Editing a minibinder against a Streptomyces TetR/AcrR family regulator

The target was a TetR/AcrR family transcriptional regulator from Streptomyces.

Target sequence: MPDNASVRHPDPRERLRLRISRAATLLFLTGGAAATSGHRIAEETGVSTRTIWRHFRNKESCAEPIALRGLDWELNTLRRWPPGTPLDAHIISEAAHFAPDEHDHFLQDFSLSARLVHLTRHEPALRIAWLMACDHAERELTAVLAARAGLPAHTPHLRVNAAAGAAALRVLHECRSADPALRSGRDTPSAHASRTAAVLARVICPCPPDSTARPRP

Starting binder: MSKSQKLLEKVRKIFRDYLEDPSITIEEALKKAEEEIKKFAEENDDEDFIDFLWFKVHFIAAVH

Backbone model:
Amino acid sequence: MPDNASVRHPDPRERLRLRISRAATLLFLTGGAAATSGHRIAEETGVSTRTIWRHFRNKESCAEPIALRGLDWELNTLRRWPPGTPLDAHIISEAAHFAPDEHDHFLQDFSLSARLVHLTRHEPALRIAWLMACDHAERELTAVLAARAGLPAHTPHLRVNAAAGAAALRVLHECRSADPALRSGRDTPSAHASRTAAVLARVICPCPPDSTARPRP
Amino acid sequence: MSKSQKLLEKVRKIFRDYLEDPSITIEEALKKAEEEIKKFAEENDDEDFIDFLWFKVHFIAAVH
């Protein structure tokens, strides 16, 4: 498990963006995007509206950092995936090293992201923020796959696999956000995971289907 | 230590045992982890922590 000494601290700009994004996302969740102004977001964060627009295109894009935070664990896990290690063994090892560091706000941000993803089902401008976060995840996954294969990031089959992997992650998060039984622990992980596992395993590792199959380097 | 930290240690041990002992199947490890999370959820209302832990268990199951 990494300790706090091994974790890179976000720079002040990244911390400010997350502060703004938390405030904006909370306002969107409680009153909707239409009722939330950039002035209100600035008021909640203690910054000027000029500062908001320096960092964000519009009020809805303020949700993008929180949306991306919901994908951080998977992306960091895949970024640290060693050559020659089966993906399933790596994911289990990473999951066993959970440390909820309250100073980082990760659990709060993960929960906000899940609630945001659910809200995007009927708020098109917020859905754009979610899709932009998923686009970022696709670029990161492309870089991971390219490095592992020793091929350029623009290699077409790597781009296709990364795009499909990012889509699988998107659907996983959308399905979880829509299913209260999974959030409450009432439904079993294997029932939900079967639908997602078939897609994720096939697109990251183009081997024959197998619930234990690992992606090929 | 907190109740959340105690649950994390139990879940860590379950999966560490799976990784270190070939006689333990992933199905057995998942079942044990699910039981511990369900017990915790019956007595605690730390929803964010519980949800993220369920998310990780779902992700493990998804790649197996």

Nothing here was measured: the structures and the effects on binding were all computed, so treat them as plausible guesses.

Trial 1 paired L8A in the binder's first helix with I60T in its third, and gave a far poorer predicted binder than the start. L8 had only grazed the target's F98, while I60 had rested against its I92 and A95. The variant could not be placed reliably. Both edits removed hydrophobic surface, a plausible cost, but their effects could not be separated.

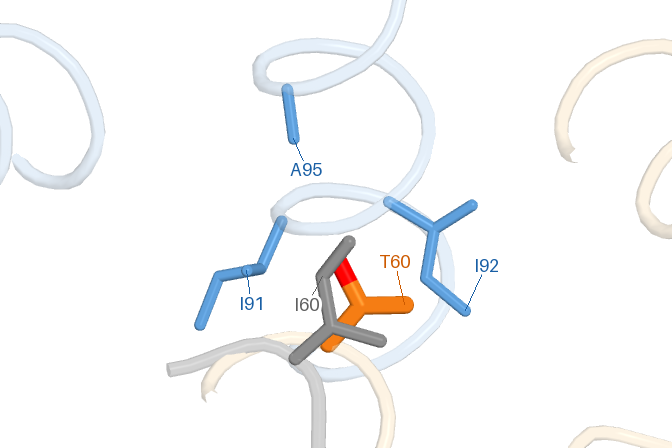
I60T near target I91, I92 and A95, with the variant laid onto the earlier pose, the old side chain gray, the new one orange and target residues blue. Each close-up shows one of several predicted models, with close polar atoms joined by dashes; the text counts only contacts that most of the models share.

Trial 2, F59L in helix 3 with H64Y at the C-terminus, was predicted to impair binding. F59 had sat among target W73, E74, I91, L172 and L200, and H64 had touched target D88 and I92 while making backbone hydrogen bonds. No dependable pose emerged, though leucine may have been too small for that largely hydrophobic pocket.

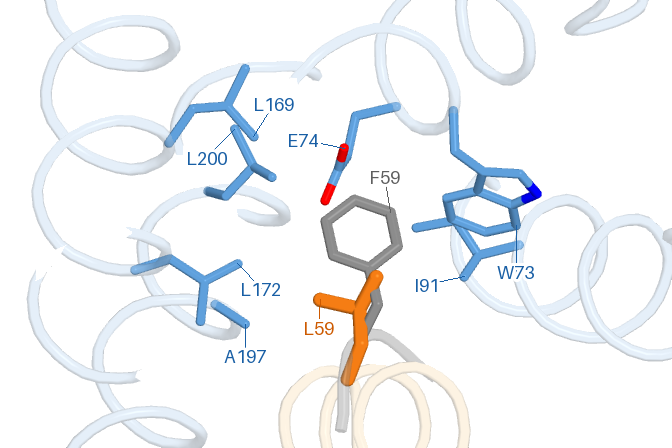
F59L among target W73, E74, I91, L172 and L200.

In trial 3, F49L in the loop before helix 3 and F55L within that helix made a much poorer predicted binder. F49 had contacted target F98 and L107, and F55 had reached target W73, E74, F110, L172, H173 and R176. The new arrangement was uncertain. Leucine preserves hydrophobicity, so the size or flat shape of one or both rings probably mattered.

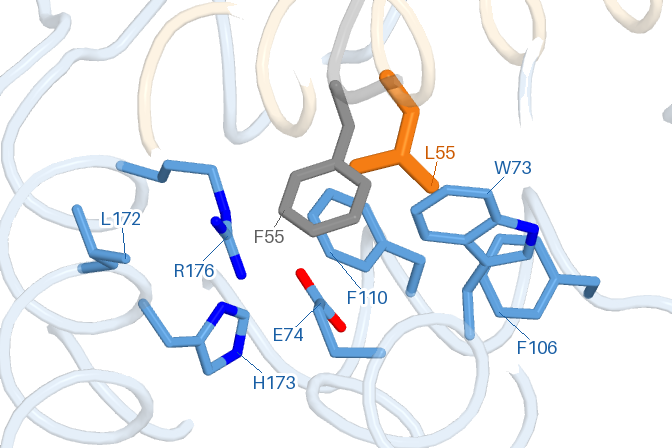
F55L beside target W73, E74, F110, H173 and R176.

Trial 4 combined W54Y and F55Y in helix 3 and left predicted binding about the same, so the start remained the running best. Y54 kept the tryptophan's contact with target G185 and added R186. Y55 hydrogen bonded to target E74 and H173 but lost L172, and some contacts elsewhere disappeared. New hydrogen bonds need not bring a net gain, partly because polar groups must shed water to form them.

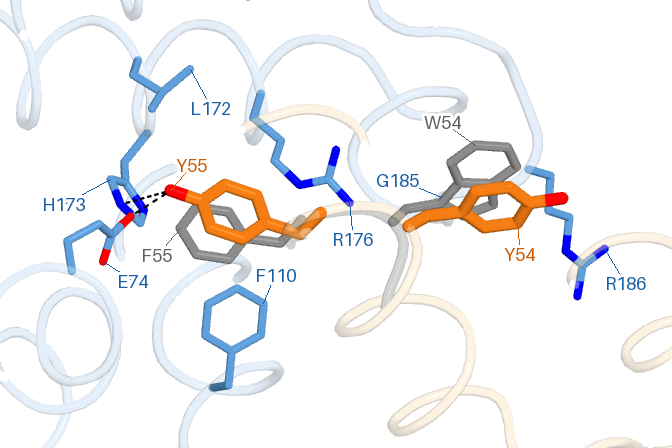
W54Y and F55Y with target E74, H173, R176, G185 and R186.

Trial 5 made R12I in helix 1 and F59W in helix 3, which were predicted to impair binding severely. R12 had hydrogen bonded to the target backbone at A96 and F98, something an isoleucine side chain cannot do. Tryptophan may also have crowded the pocket that held F59. Without a trustworthy pose, either explanation remained a guess.

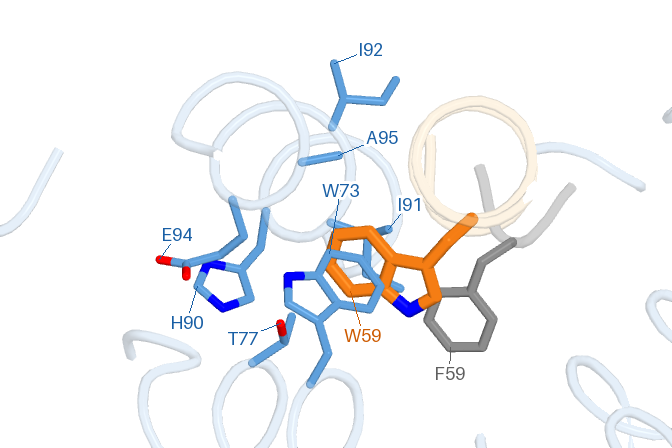
F59W laid onto the earlier pose, near target W73, T77, I91 and A95.

With F55Y and K56I, both in helix 3, trial 6 produced a far better predicted binder, which became the running best. Y55 hydrogen bonded to target E74 and kept most of the old ring's neighbours. K56 had lain against target W73, A95 and F98, bonding to the A95 backbone, whereas I56 touched only W73. Binder F15 and I26 also gained contacts with target A96 and I92, respectively. Since F55Y had brought no gain alongside W54Y, the benefit may have come from removing a charge from hydrophobic surroundings, although K56I was not tested alone.

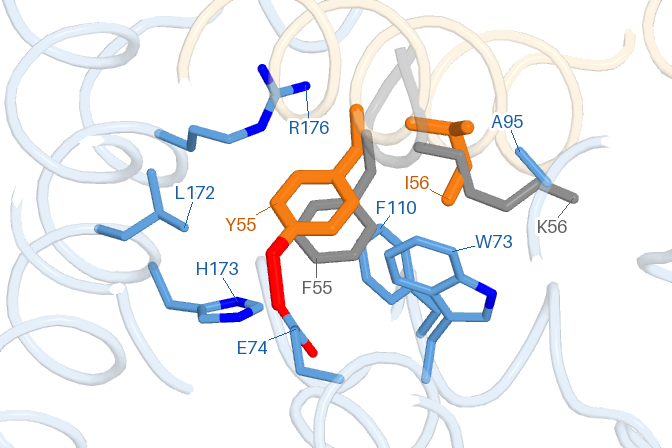
F55Y and K56I with target W73, E74, A95, F110 and H173.

Trial 7 introduced A62F and V63L near the end of helix 3, and the result was a poorer predicted binder than the new running best. Position 62 kept target A197 but lost S194, and position 63 kept target I91 but lost D88 and A201. Both side chains grew yet reached less of the target, suggesting a mismatch in shape.

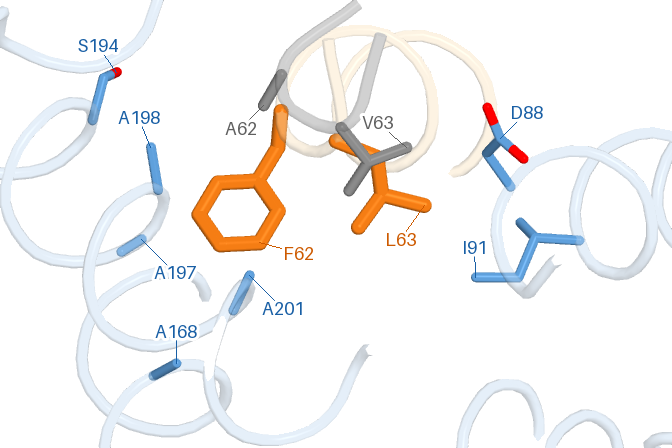
A62F and V63L near target D88, I91, S194, A197 and A201.

F15A in helix 1 and D51H in helix 3, the edits of trial 8, were predicted to impair binding greatly. Alanine still touched target A96 but no longer reached I92. Histidine stayed beside target R183 but gave up the aspartate's salt bridge to target R176. Lost hydrophobic cover, lost charge pairing or both could have been responsible.

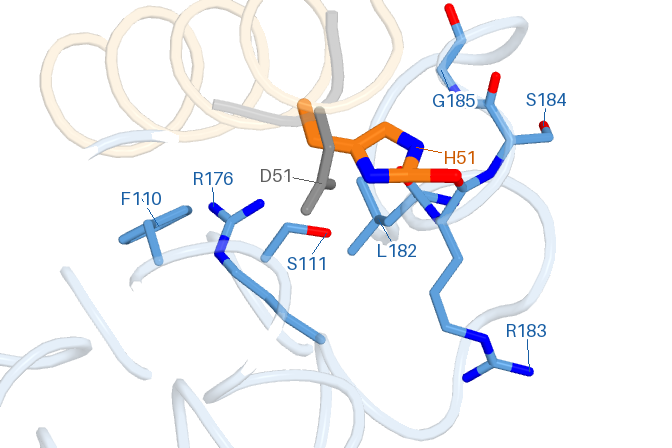
D51H near target F110, S111, R176 and R183.

Trial 9 joined E34D in helix 2 to Y55L in helix 3 and yielded a poorer predicted binder. Neither acid at 34 contacted the target consistently. L55 remained against target E74, L172 and R176, but lost F110, H173 and the hydrogen bond to E74. That made the missing tyrosine the likelier cause.

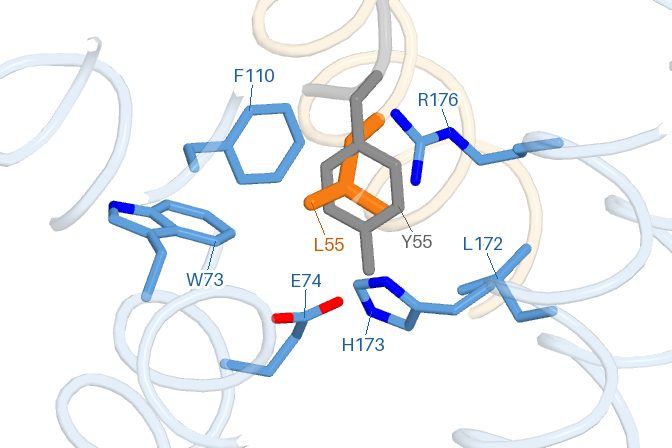
Y55L among target E74, F110, L172, H173 and R176.

Trial 10 put Q5K and Y18I into helix 1, with little predicted effect on binding, and neither was kept. Position 5 only brushed target E102 before and after, so the added positive charge found no salt bridge. I18 met target I92 as the tyrosine had, suggesting that this contact did not require a ring.

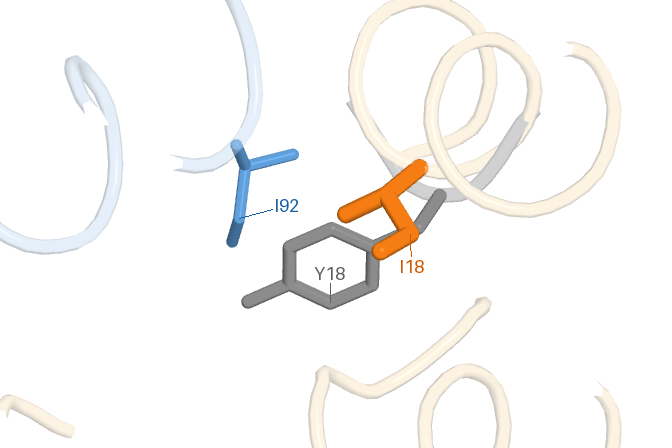
Y18I beside target I92.

In trial 11, the helix 3 edits Y55E and V63W gave a far poorer predicted binder. Y55 had hydrogen bonded to target E74, and V63 had fitted against target D88, I91 and A201. The variant's placement was unresolved. Glutamate could have been repelled by target E74, and tryptophan may have been too bulky at 63.

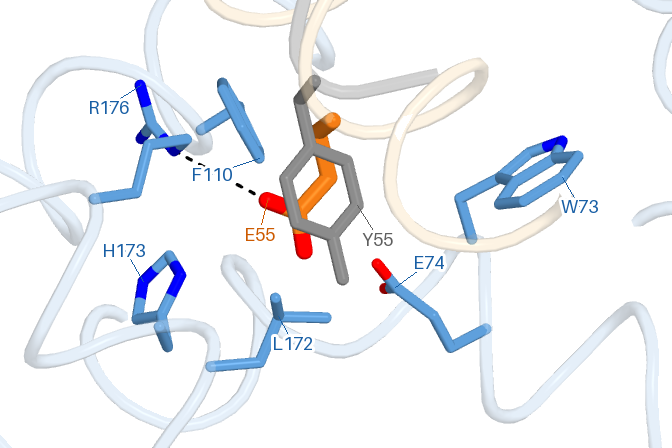
Y55E with target W73, E74, F110, H173 and R176.

Trial 12, I56L with V63F in the same helix, was predicted to improve binding, and both edits entered the running best. L56 kept target W73 and added A95. F63 retained target I91 and A201 and exchanged D88 for L87 and L200. Both seemed to fill hydrophobic space more fully, though neither could be credited alone.

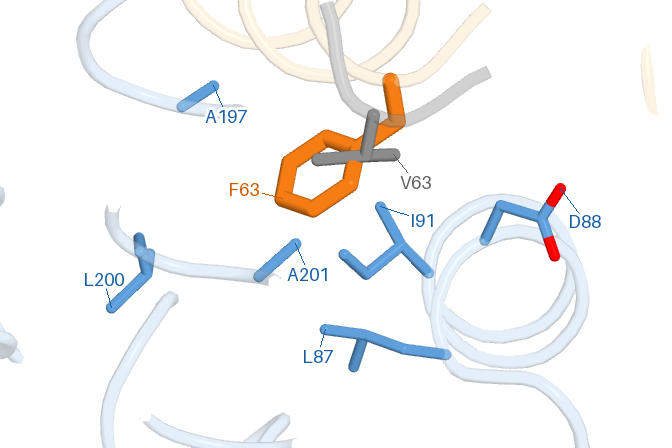
V63F among target L87, D88, I91, L200 and A201.

Trial 13 tested Y18M in helix 1 with F52M in helix 3, and this was a much poorer predicted binder. M18 still met target I92, and M52 kept the phenylalanine's partners, target W73, F98, F106, L107 and F110. Those contacts did not explain the drop. The aromatic cluster may have preferred a rigid ring to a flexible chain, and elsewhere binder H58 lost its hydrogen bond to target R176.

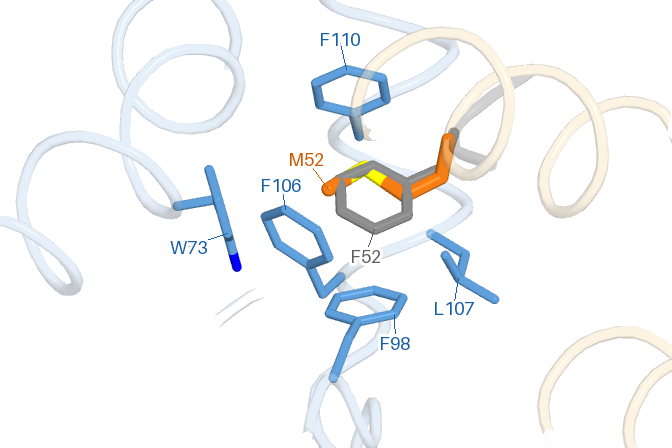
F52M among target W73, F98, F106, L107 and F110.

For trial 14, L19F in helix 1 and E34L in helix 2 were predicted to impair binding sharply. L19 had leaned on target I92 and S93, while E34 had had no consistent partner on the target. The variant found no convincing position. A ring at 19 might have crowded the interface, or leucine at 34 might have disturbed the binder itself.

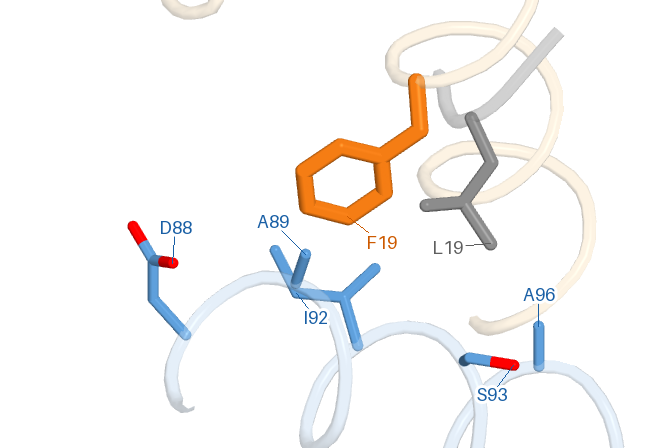
L19F laid onto the earlier pose, near target A89, I92, S93 and A96.

Trial 15 changed helix 1 with R12V and F15I, making a far poorer predicted binder. V12 still touched target A96 but lost the arginine's hydrogen bond to that backbone and its contact with target H97. F15 had covered target I92 and A96, whereas I15 merely skimmed I92. Binder L19 and I26 lost contacts too, as though this side of the interface had loosened.

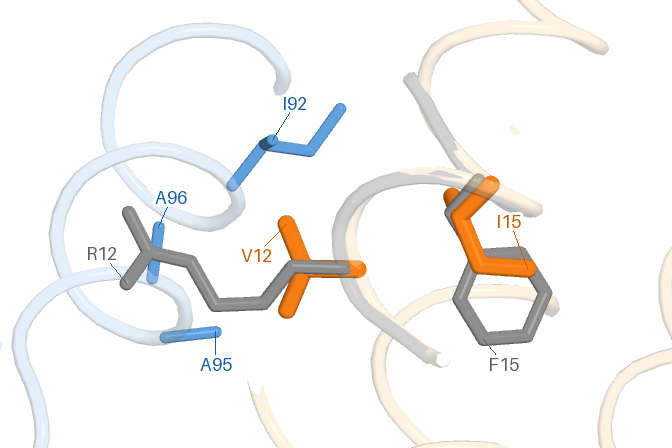
R12V and F15I near target I92, A95 and A96, with the old binder laid onto the new pose.

Trial 16 combined D48T in the loop before helix 3 with H58V in that helix, giving a better predicted binder and a new running best. T48 traded a hydrogen bond to target S111 for contact with Q108, and binder D51 took over bonding to S111. V58 gave up target L182 and the hydrogen bond to R176, kept P189, and gained L172 and A193. The added nonpolar contact and the rearranged hydrogen bonding may both have helped.

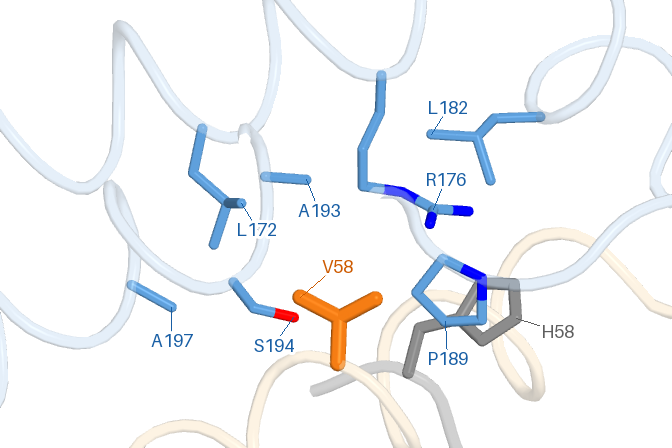
H58V near target L172, R176, L182, P189 and A193.

In trial 17, T48D in that loop and A61S in helix 3 were predicted to impair binding, so the running best stood. D48 left target Q108 for L107 and S111, regaining its old hydrogen bond, while binder F49 lost touch with target L107. S61 just grazed target S194, where alanine had made no steady contact. The result hinted that threonine suited 48 better, but serine's weaker helix preference could also have contributed.

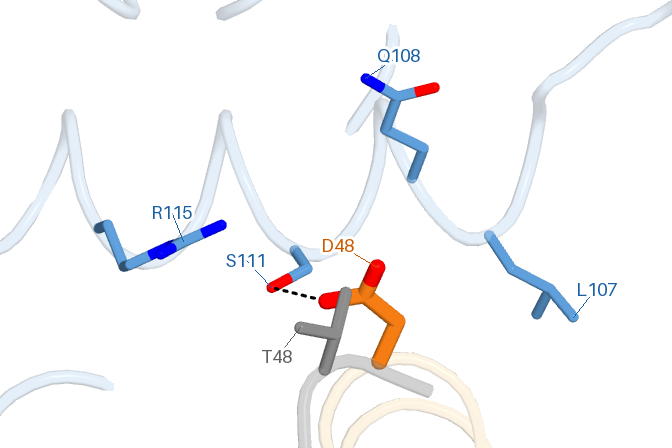
T48D near target L107, Q108, S111 and R115.

The best design overall came from trial 16. It carried D48T, F55Y, K56L, H58V and V63F, and was a far better predicted binder than the start, with a confidently modelled interface.

Final binder: MSKSQKLLEKVRKIFRDYLEDPSITIEEALKKAEEEIKKFAEENDDETFIDFLWYLVVFIAAFH

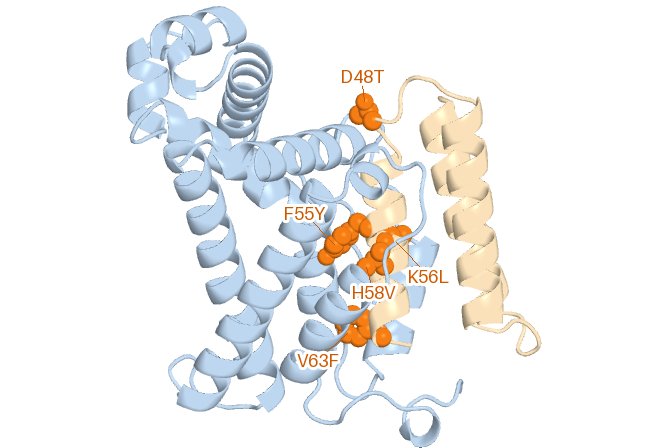
The final complex, with the target pale blue, the binder pale orange and side chains that differ from the start as orange spheres.

Because edits came in pairs, the preferences at single positions were inferences. The predictions favored a largely hydrophobic face on binder helix 3 as the core of the interface. That meant phenylalanine at 52 for the target's aromatic cluster around F98, F106 and F110, at 59 for its W73, I91 and L200 pocket, and at 63 for its L87 and A201 patch. They also favored a ring at 55, where tyrosine could bond to target E74, an aliphatic residue at 56 beside target W73, and valine at 58 against target L172 and P189.

Around that core, the predictions favored keeping binder R12 for the target backbone near A96 and F98, binder F15, L19 and I60 over target I92, binder T48 and F49 by target Q108, and binder D51 near target S111 and R176. They argued against charge at binder positions 55 and 56, replacing the core rings with leucine or methionine, tryptophan at 59 or 63, and extra bulk at 19 or 62.